# Editing a minibinder against Rpo7

The target is DNA-directed RNA polymerase subunit Rpo7 from Euryarchaeota.

Target sequence: MYKKLILLDAVRVSPDRVYGDTRAAVKDELKKKLEGRIERDIGLILTINEILEIDEGHILFGDAGVYFNVKFSALAYEPLEQEIVEGEIIDVVKFGIFVNIGPFDGIVHISQISSGYISYDEKNARLVEKESGRSLTVRDIVRARIISVKINELDARGIKINLTMRQPYLGKLEWIQEELKEDASVQDVS

Starting binder: QIDFDALFARIFALIDEYEELYGKEVVTPPSSASGRKIIGKYKASALNTPEINKGVRAWVEARRQ

Every structure and binding outcome described here is a computational prediction, not a measurement.

## Mutant 1

The binder's first helix takes two edits: I to F at position 11 and F to D at position 12. Both original residues touch target L75, and F12 also meets target K4, T47, N49 and A74. Predicted affinity falls relative to the starting design, which remains the incumbent.

F11 adds target Y2, while D12 forms a salt bridge with target K4 and a hydrogen bond with N49. These polar bonds probably cannot repay the lost hydrophobic packing, though either edit could be responsible.

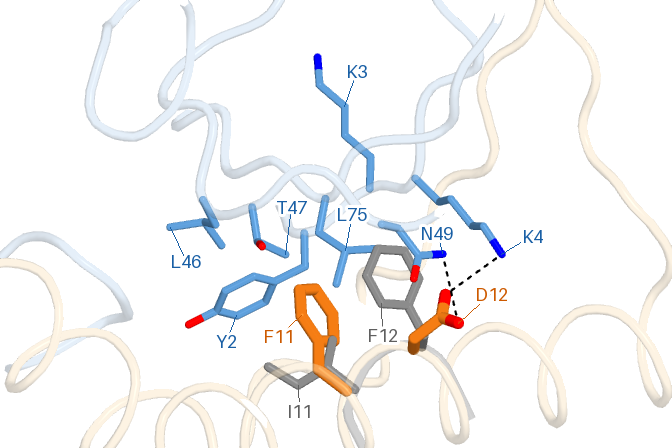
I to F at position 11 and F to D at position 12 near target Y2, K4, N49 and L75, with old side chains gray, new ones orange and target residues blue. These views use one predicted model apiece and draw its polar contacts as dashes; the text counts only contacts that most of the models share.

## Mutant 2

The edits are I to H at position 15, I to V at position 38 and P to M at position 50. The originals touch target K4, L7 with I42, and I141, respectively. Modeling suggests that the binder loses affinity.

H15 and M50 gain neighbors, but V38 only grazes target L8, and binder Y42 loses its backbone bond to target K4. A loosened binder strand may outweigh the gains.

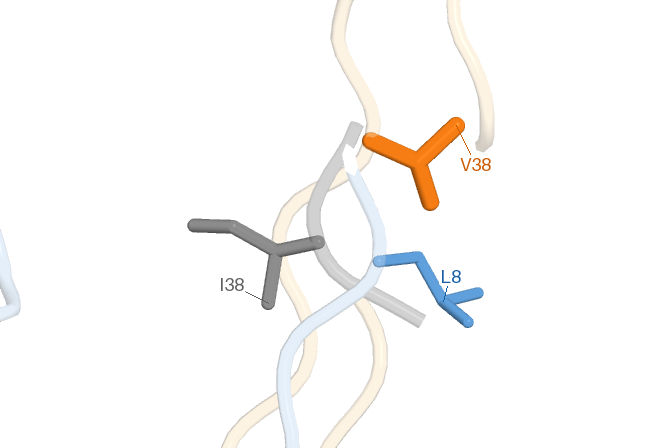
I to V at position 38 near target L8, with the old binder superimposed on the new pose.

## Mutant 3

This mutant combines F to L at position 12, whose ring lies among target K4, T47, N49, A74 and L75, with L to V at position 47, a loop site against target Y2. The edits make a better predicted binder, which becomes the incumbent.

L12 keeps target K4, N49 and L75, and V47 keeps Y2. Binder I11 and I15 now reach target Y2 too. A smaller hydrophobic residue at 12 may let the helix settle closer, but neither edit is tested alone.

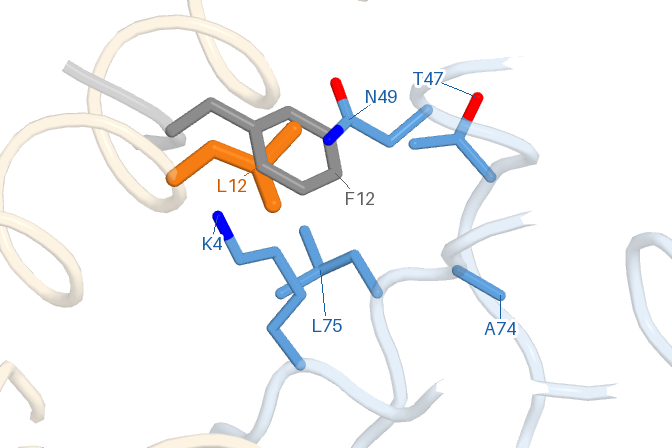
F to L at position 12 among target K4, T47, N49, A74 and L75.

## Mutant 4

Binder N48, in a loop, touches target Y2 and hydrogen-bonds to E83; V56, in the second helix, rests against target Y2, L46, G102 and P103. The binder is modified through N to E at position 48 and V to Q at position 56, and its predicted affinity falls.

E48 puts negative charge beside target E83, Q56 brings an amide into largely nonpolar surroundings, and binder N53 loses its hydrogen bond to target Y2. Either repulsion or polar burial could explain the decline.

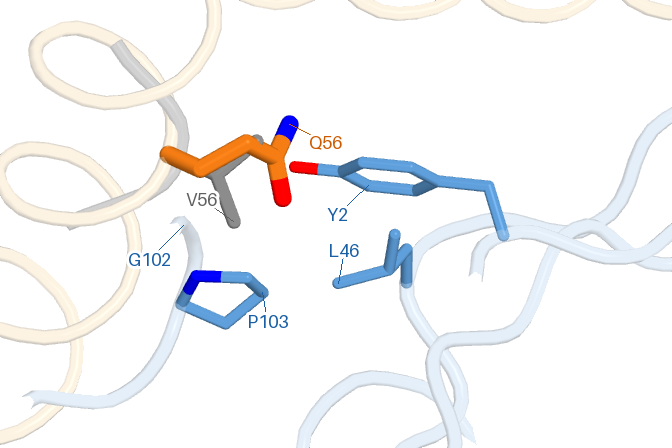
V to Q at position 56 among target Y2, L46, G102 and P103.

## Mutant 5

The edits are D to Y at position 16, Y to I at position 22 and K to M at position 37. D16 forms a salt bridge with target K4, Y22 has no lasting target contact, and K37 pairs its backbone with target L8. The prediction: probably a worse binder.

M37 keeps that pairing and adds packing, but neither Y16 nor I22 engages the target. The missing salt bridge is a plausible cause.

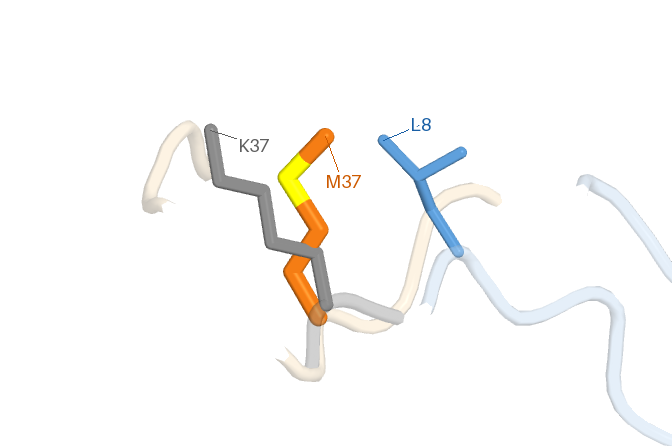
K to M at position 37 beside target L8.

## Mutant 6

The binder's strands receive P to R at position 30, G to E at position 40 and K to V at position 41. P30 has no stable target partner, while G40 and K41 merely brush target I6 and K4. This mutant is predicted to outperform the incumbent and replaces it.

E40 lies against target I6 and bonds to its backbone, V41 meets target K3 and L5, and R30 remains unengaged. Binder A44 regains a backbone bond to target Y2. Replacing flexible glycine and adding strand-favoring valine may steady the pairing between binder and target strands.

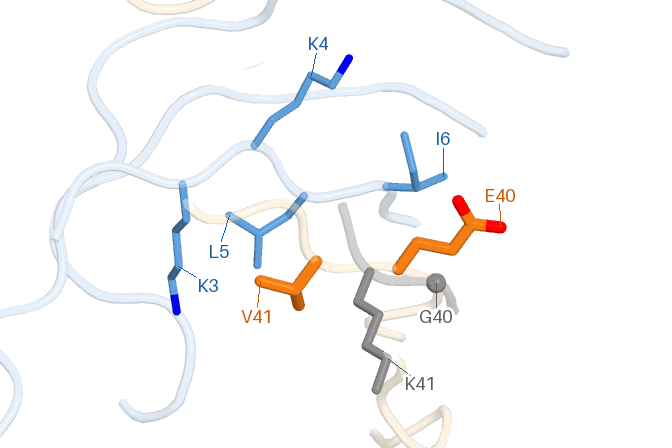
G to E at position 40 and K to V at position 41 along target K3, K4, L5 and I6.

## Mutant 7

The edits are I to V at position 2, which lacks a regular target contact, and K to R at position 43, which touches target M1 and K3. Predicted affinity stays level, and the incumbent stands.

V2 remains uninvolved, while R43 keeps target M1 and sits near the positive K3. Exchanging one long cation for another apparently changes little.

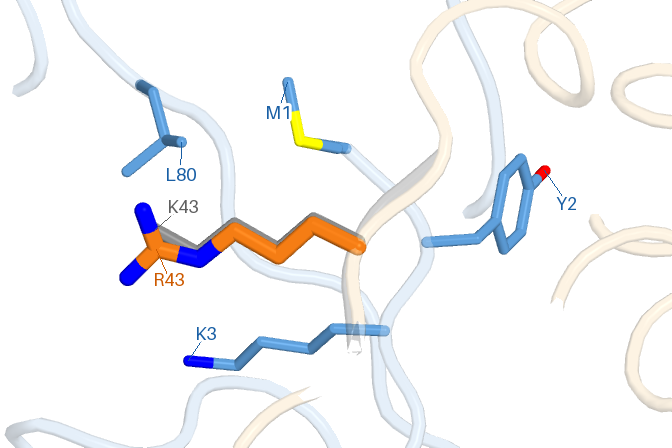
K to R at position 43 near target M1, Y2, K3 and L80.

## Mutant 8

This mutant carries Y to F at position 42, against target K4 and I6, and P to A at position 50, against target E86 and I141. Modeling suggests that the binder retains its affinity; neither edit is kept.

F42 preserves the tyrosine's contacts, so the hydroxyl looks dispensable. A50 adds backbone bonding to target E86 and contact with G87, without evident benefit.

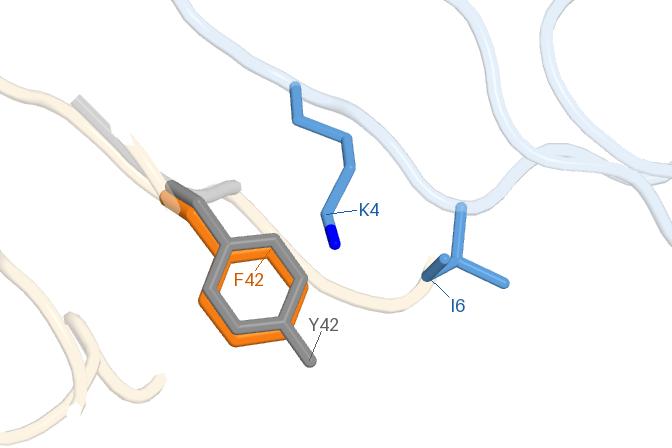
Y to F at position 42 beside target K4 and I6.

## Mutant 9

Here K to R at position 43, beside target M1 and K3, accompanies N to Q at position 53. In the second helix, N53 hydrogen-bonds to target Y2 and the backbones of E86 and I101. The edits make a poorer predicted binder than the incumbent.

R43 keeps only target M1, and Q53 trades the bond to target E86 for one to G102. Since R43 is tolerated in mutant 7, the longer amide is the likelier cause, at least in this combination.

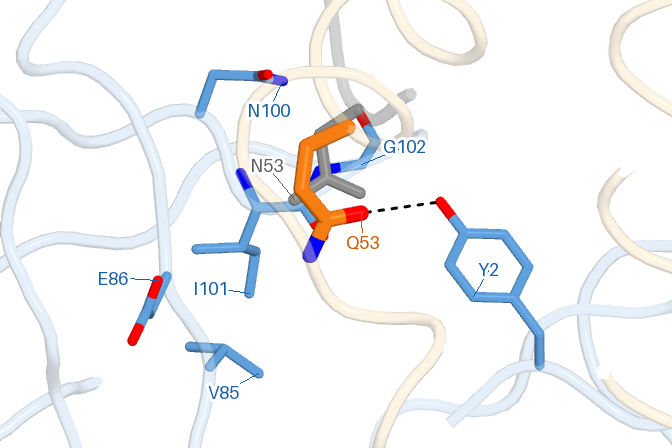
N to Q at position 53 near target Y2, E86, I101 and G102.

## Mutant 10

Binder F8, in the first helix, covers target L46, T47 and L75, while loop residue A33 touches target R40. With F to Q at position 8 and A to F at position 33, computed affinity falls.

F33 stays on target R40. Q8 keeps target T47 and hydrogen-bonds to N49 but leaves both leucines, and binder L12 also loses target L75. The ring probably anchors the helix on this hydrophobic patch.

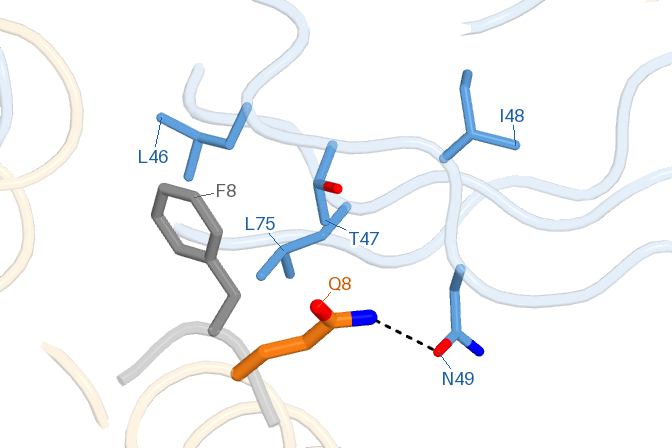
F to Q at position 8 near target L46, T47, N49 and L75.

## Mutant 11

The edits are S to L at position 32, a first-strand site touching target I42, and N to Q at position 53, which bonds to target Y2, E86 and I101. The prediction: probably a neutral change, so the incumbent stays.

L32 adds target E39. This time Q53 keeps its bonds to target E86 and I101 but loses Y2. Compared with mutant 9, either the E86 bond matters more or L32 offsets a cost of glutamine.

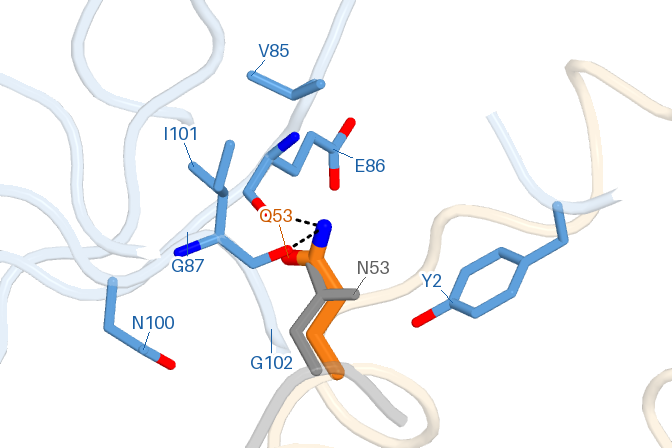
N to Q at position 53 among target Y2, E86, G87, I101 and G102.

## Mutant 12

The edits are R to G at position 36 and R to F at position 63. R36, in the second strand, forms salt bridges with target D9 and E39, and R63 hydrogen-bonds to the backbone of target E35. In the model, this mutant performs worse than the incumbent.

G36 makes only glancing contact with target L8 and D9, while F63 leans on target E35 and G36 without the hydrogen bond. A new salt bridge from binder R30 to target D41 apparently cannot cover these losses.

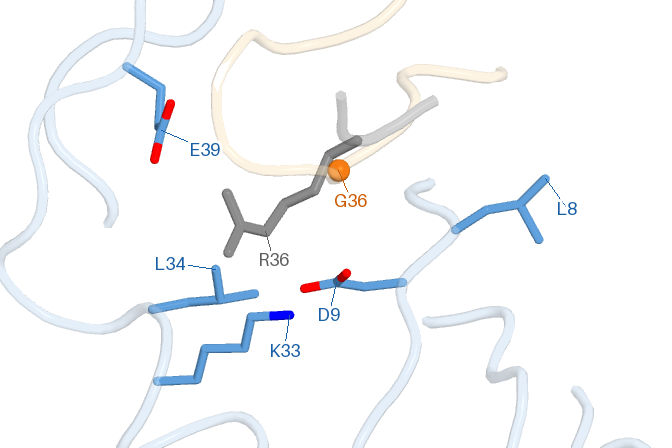
R to G at position 36 near target D9, K33, L34 and E39.

## Mutant 13

This mutant has K to T at position 37, I to L at position 39 and K to R at position 54. K37 pairs with target L8, I39 touches target I6, L8 and K71, and K54 forms a salt bridge with target E88. Expected affinity stays level, and no edit carries forward.

The replacements preserve all these interactions, probably because the strand's hydrogen bonds use its backbone and the edits at 39 and 54 conserve side-chain chemistry.

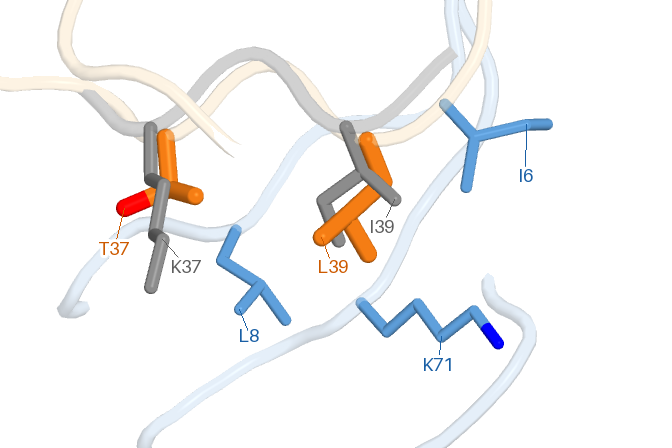
K to T at position 37 and I to L at position 39 beside target I6, L8 and K71.

## Mutant 14

The edits are A to L at position 44 and R to H at position 63, where the originals bond to the backbones of target Y2 and E35, respectively. Modeling suggests that the binder loses affinity.

L44 keeps its bond, but H63 has no persistent target contact. As in mutant 12, losing arginine's long reach to target E35 may hurt, although neither mutant isolates that effect.

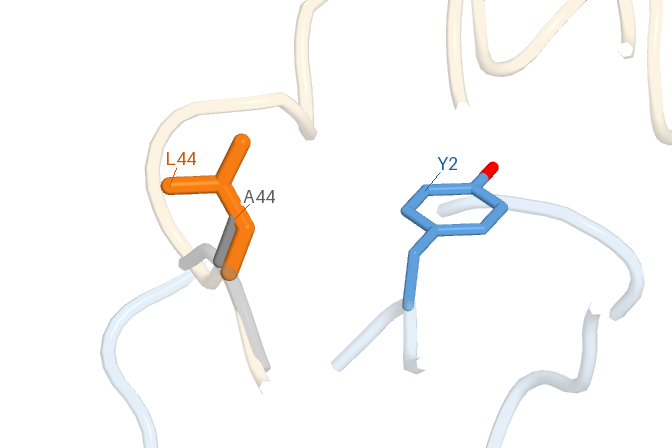
A to L at position 44 beside target Y2.

## Mutant 15

The second strand takes I to V at position 38, against target L7, D41 and I42, and Y to N at position 42, against target K4 and I6. The result is predicted to be an equivalent binder, and the incumbent remains.

V38 holds target L7 and I42, so valine need not loosen the strand as it may have in mutant 2. N42 loses the ring's packing but keeps the backbone bond to target K4, which may be what matters here.

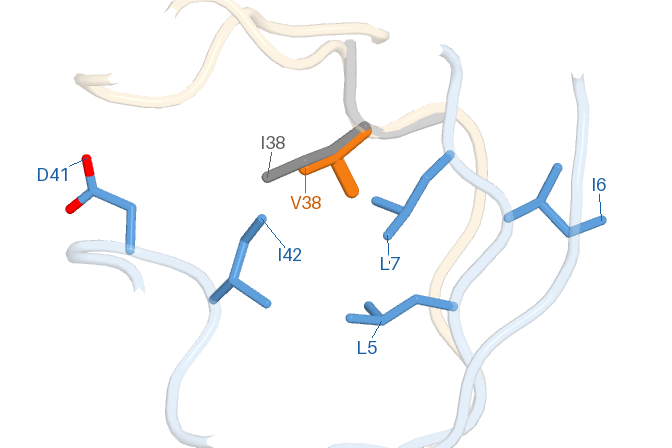
I to V at position 38 near target L7, D41 and I42.

## Mutant 16

Binder F8 sits on target L46, T47 and L75, while loop residue T49 skims target E86. The binder is modified through F to P at position 8 and T to S at position 49, and its predicted affinity falls sharply.

P8 reaches only target T47, and S49 has no consistent partner. As in mutant 10, position 8 loses both leucines, and proline may also distort the helix, which would fit the larger drop.

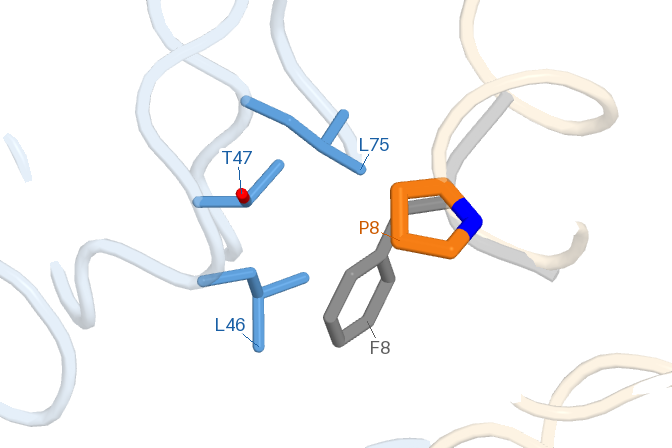
F to P at position 8 near target L46, T47 and L75.

## Mutant 17

The edits are S to T at position 32, which touches target I42, and I to L at position 39, which touches target I6, L8 and K71. The prediction: probably a better binder, and both edits are kept.

T32 adds packing and a hydrogen bond with target E39, while L39 reproduces isoleucine's contacts. Binder A44 loses its backbone bond to target Y2. Threonine is the likelier contributor, since L39 also appears in the neutral mutant 13, but it is never tested alone.

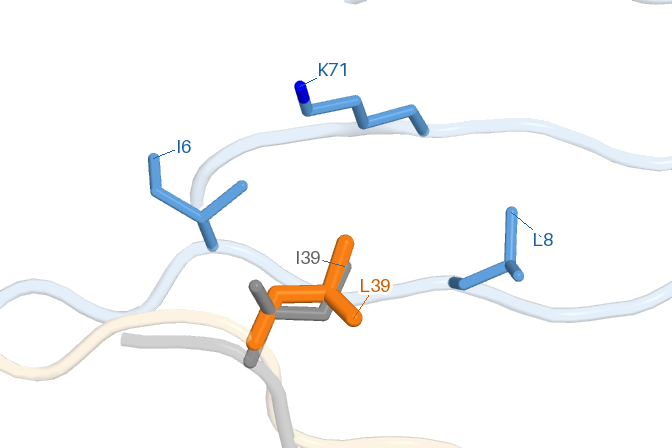
I to L at position 39 beside target I6, L8 and K71.

## The final design and what the predictions favor

Mutant 17 is the overall best, with far better predicted binding than the start. It accumulates L12, R30, T32, L39, E40, V41 and V47.

Final binder: QIDFDALFARILALIDEYEELYGKEVVTPRSTASGRKILEVYKASAVNTPEINKGVRAWVEARRQ

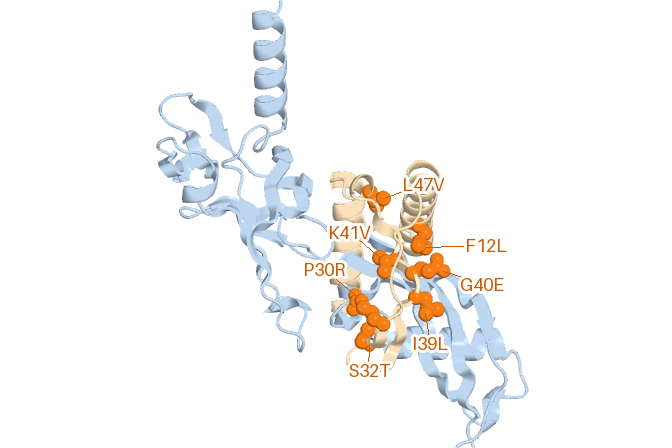
The final complex, with the target pale blue, the binder pale orange and side chains that differ from the start shown as orange spheres.

Because edits come in groups, preferences at single positions are inferences. The predictions favor a binder strand, positions 37 to 42, paired with the target backbone from K4 to L8. It does best with E40 and V41, accepts alternative aliphatic residues at 38 and 39, and tolerates varied side chains at 37 and 42. Nearby, binder R36 and T32 suit target E39, with R36 also reaching D9.

In the helices, the predictions favor an aromatic ring at binder position 8 and modest hydrophobic residues at 11, 12 and 56, covering target Y2, L46 and L75. Around these, they favor an acid at 16 for target K4, asparagine at 53 for target Y2, E86 and I101, and arginine at 63 for target E35.

The edits to avoid, on these predictions, are proline at 8, polar residues at 8, 12 or 56, an acid at 48 facing target E83, and removal of the salt bridges at 16 and 36.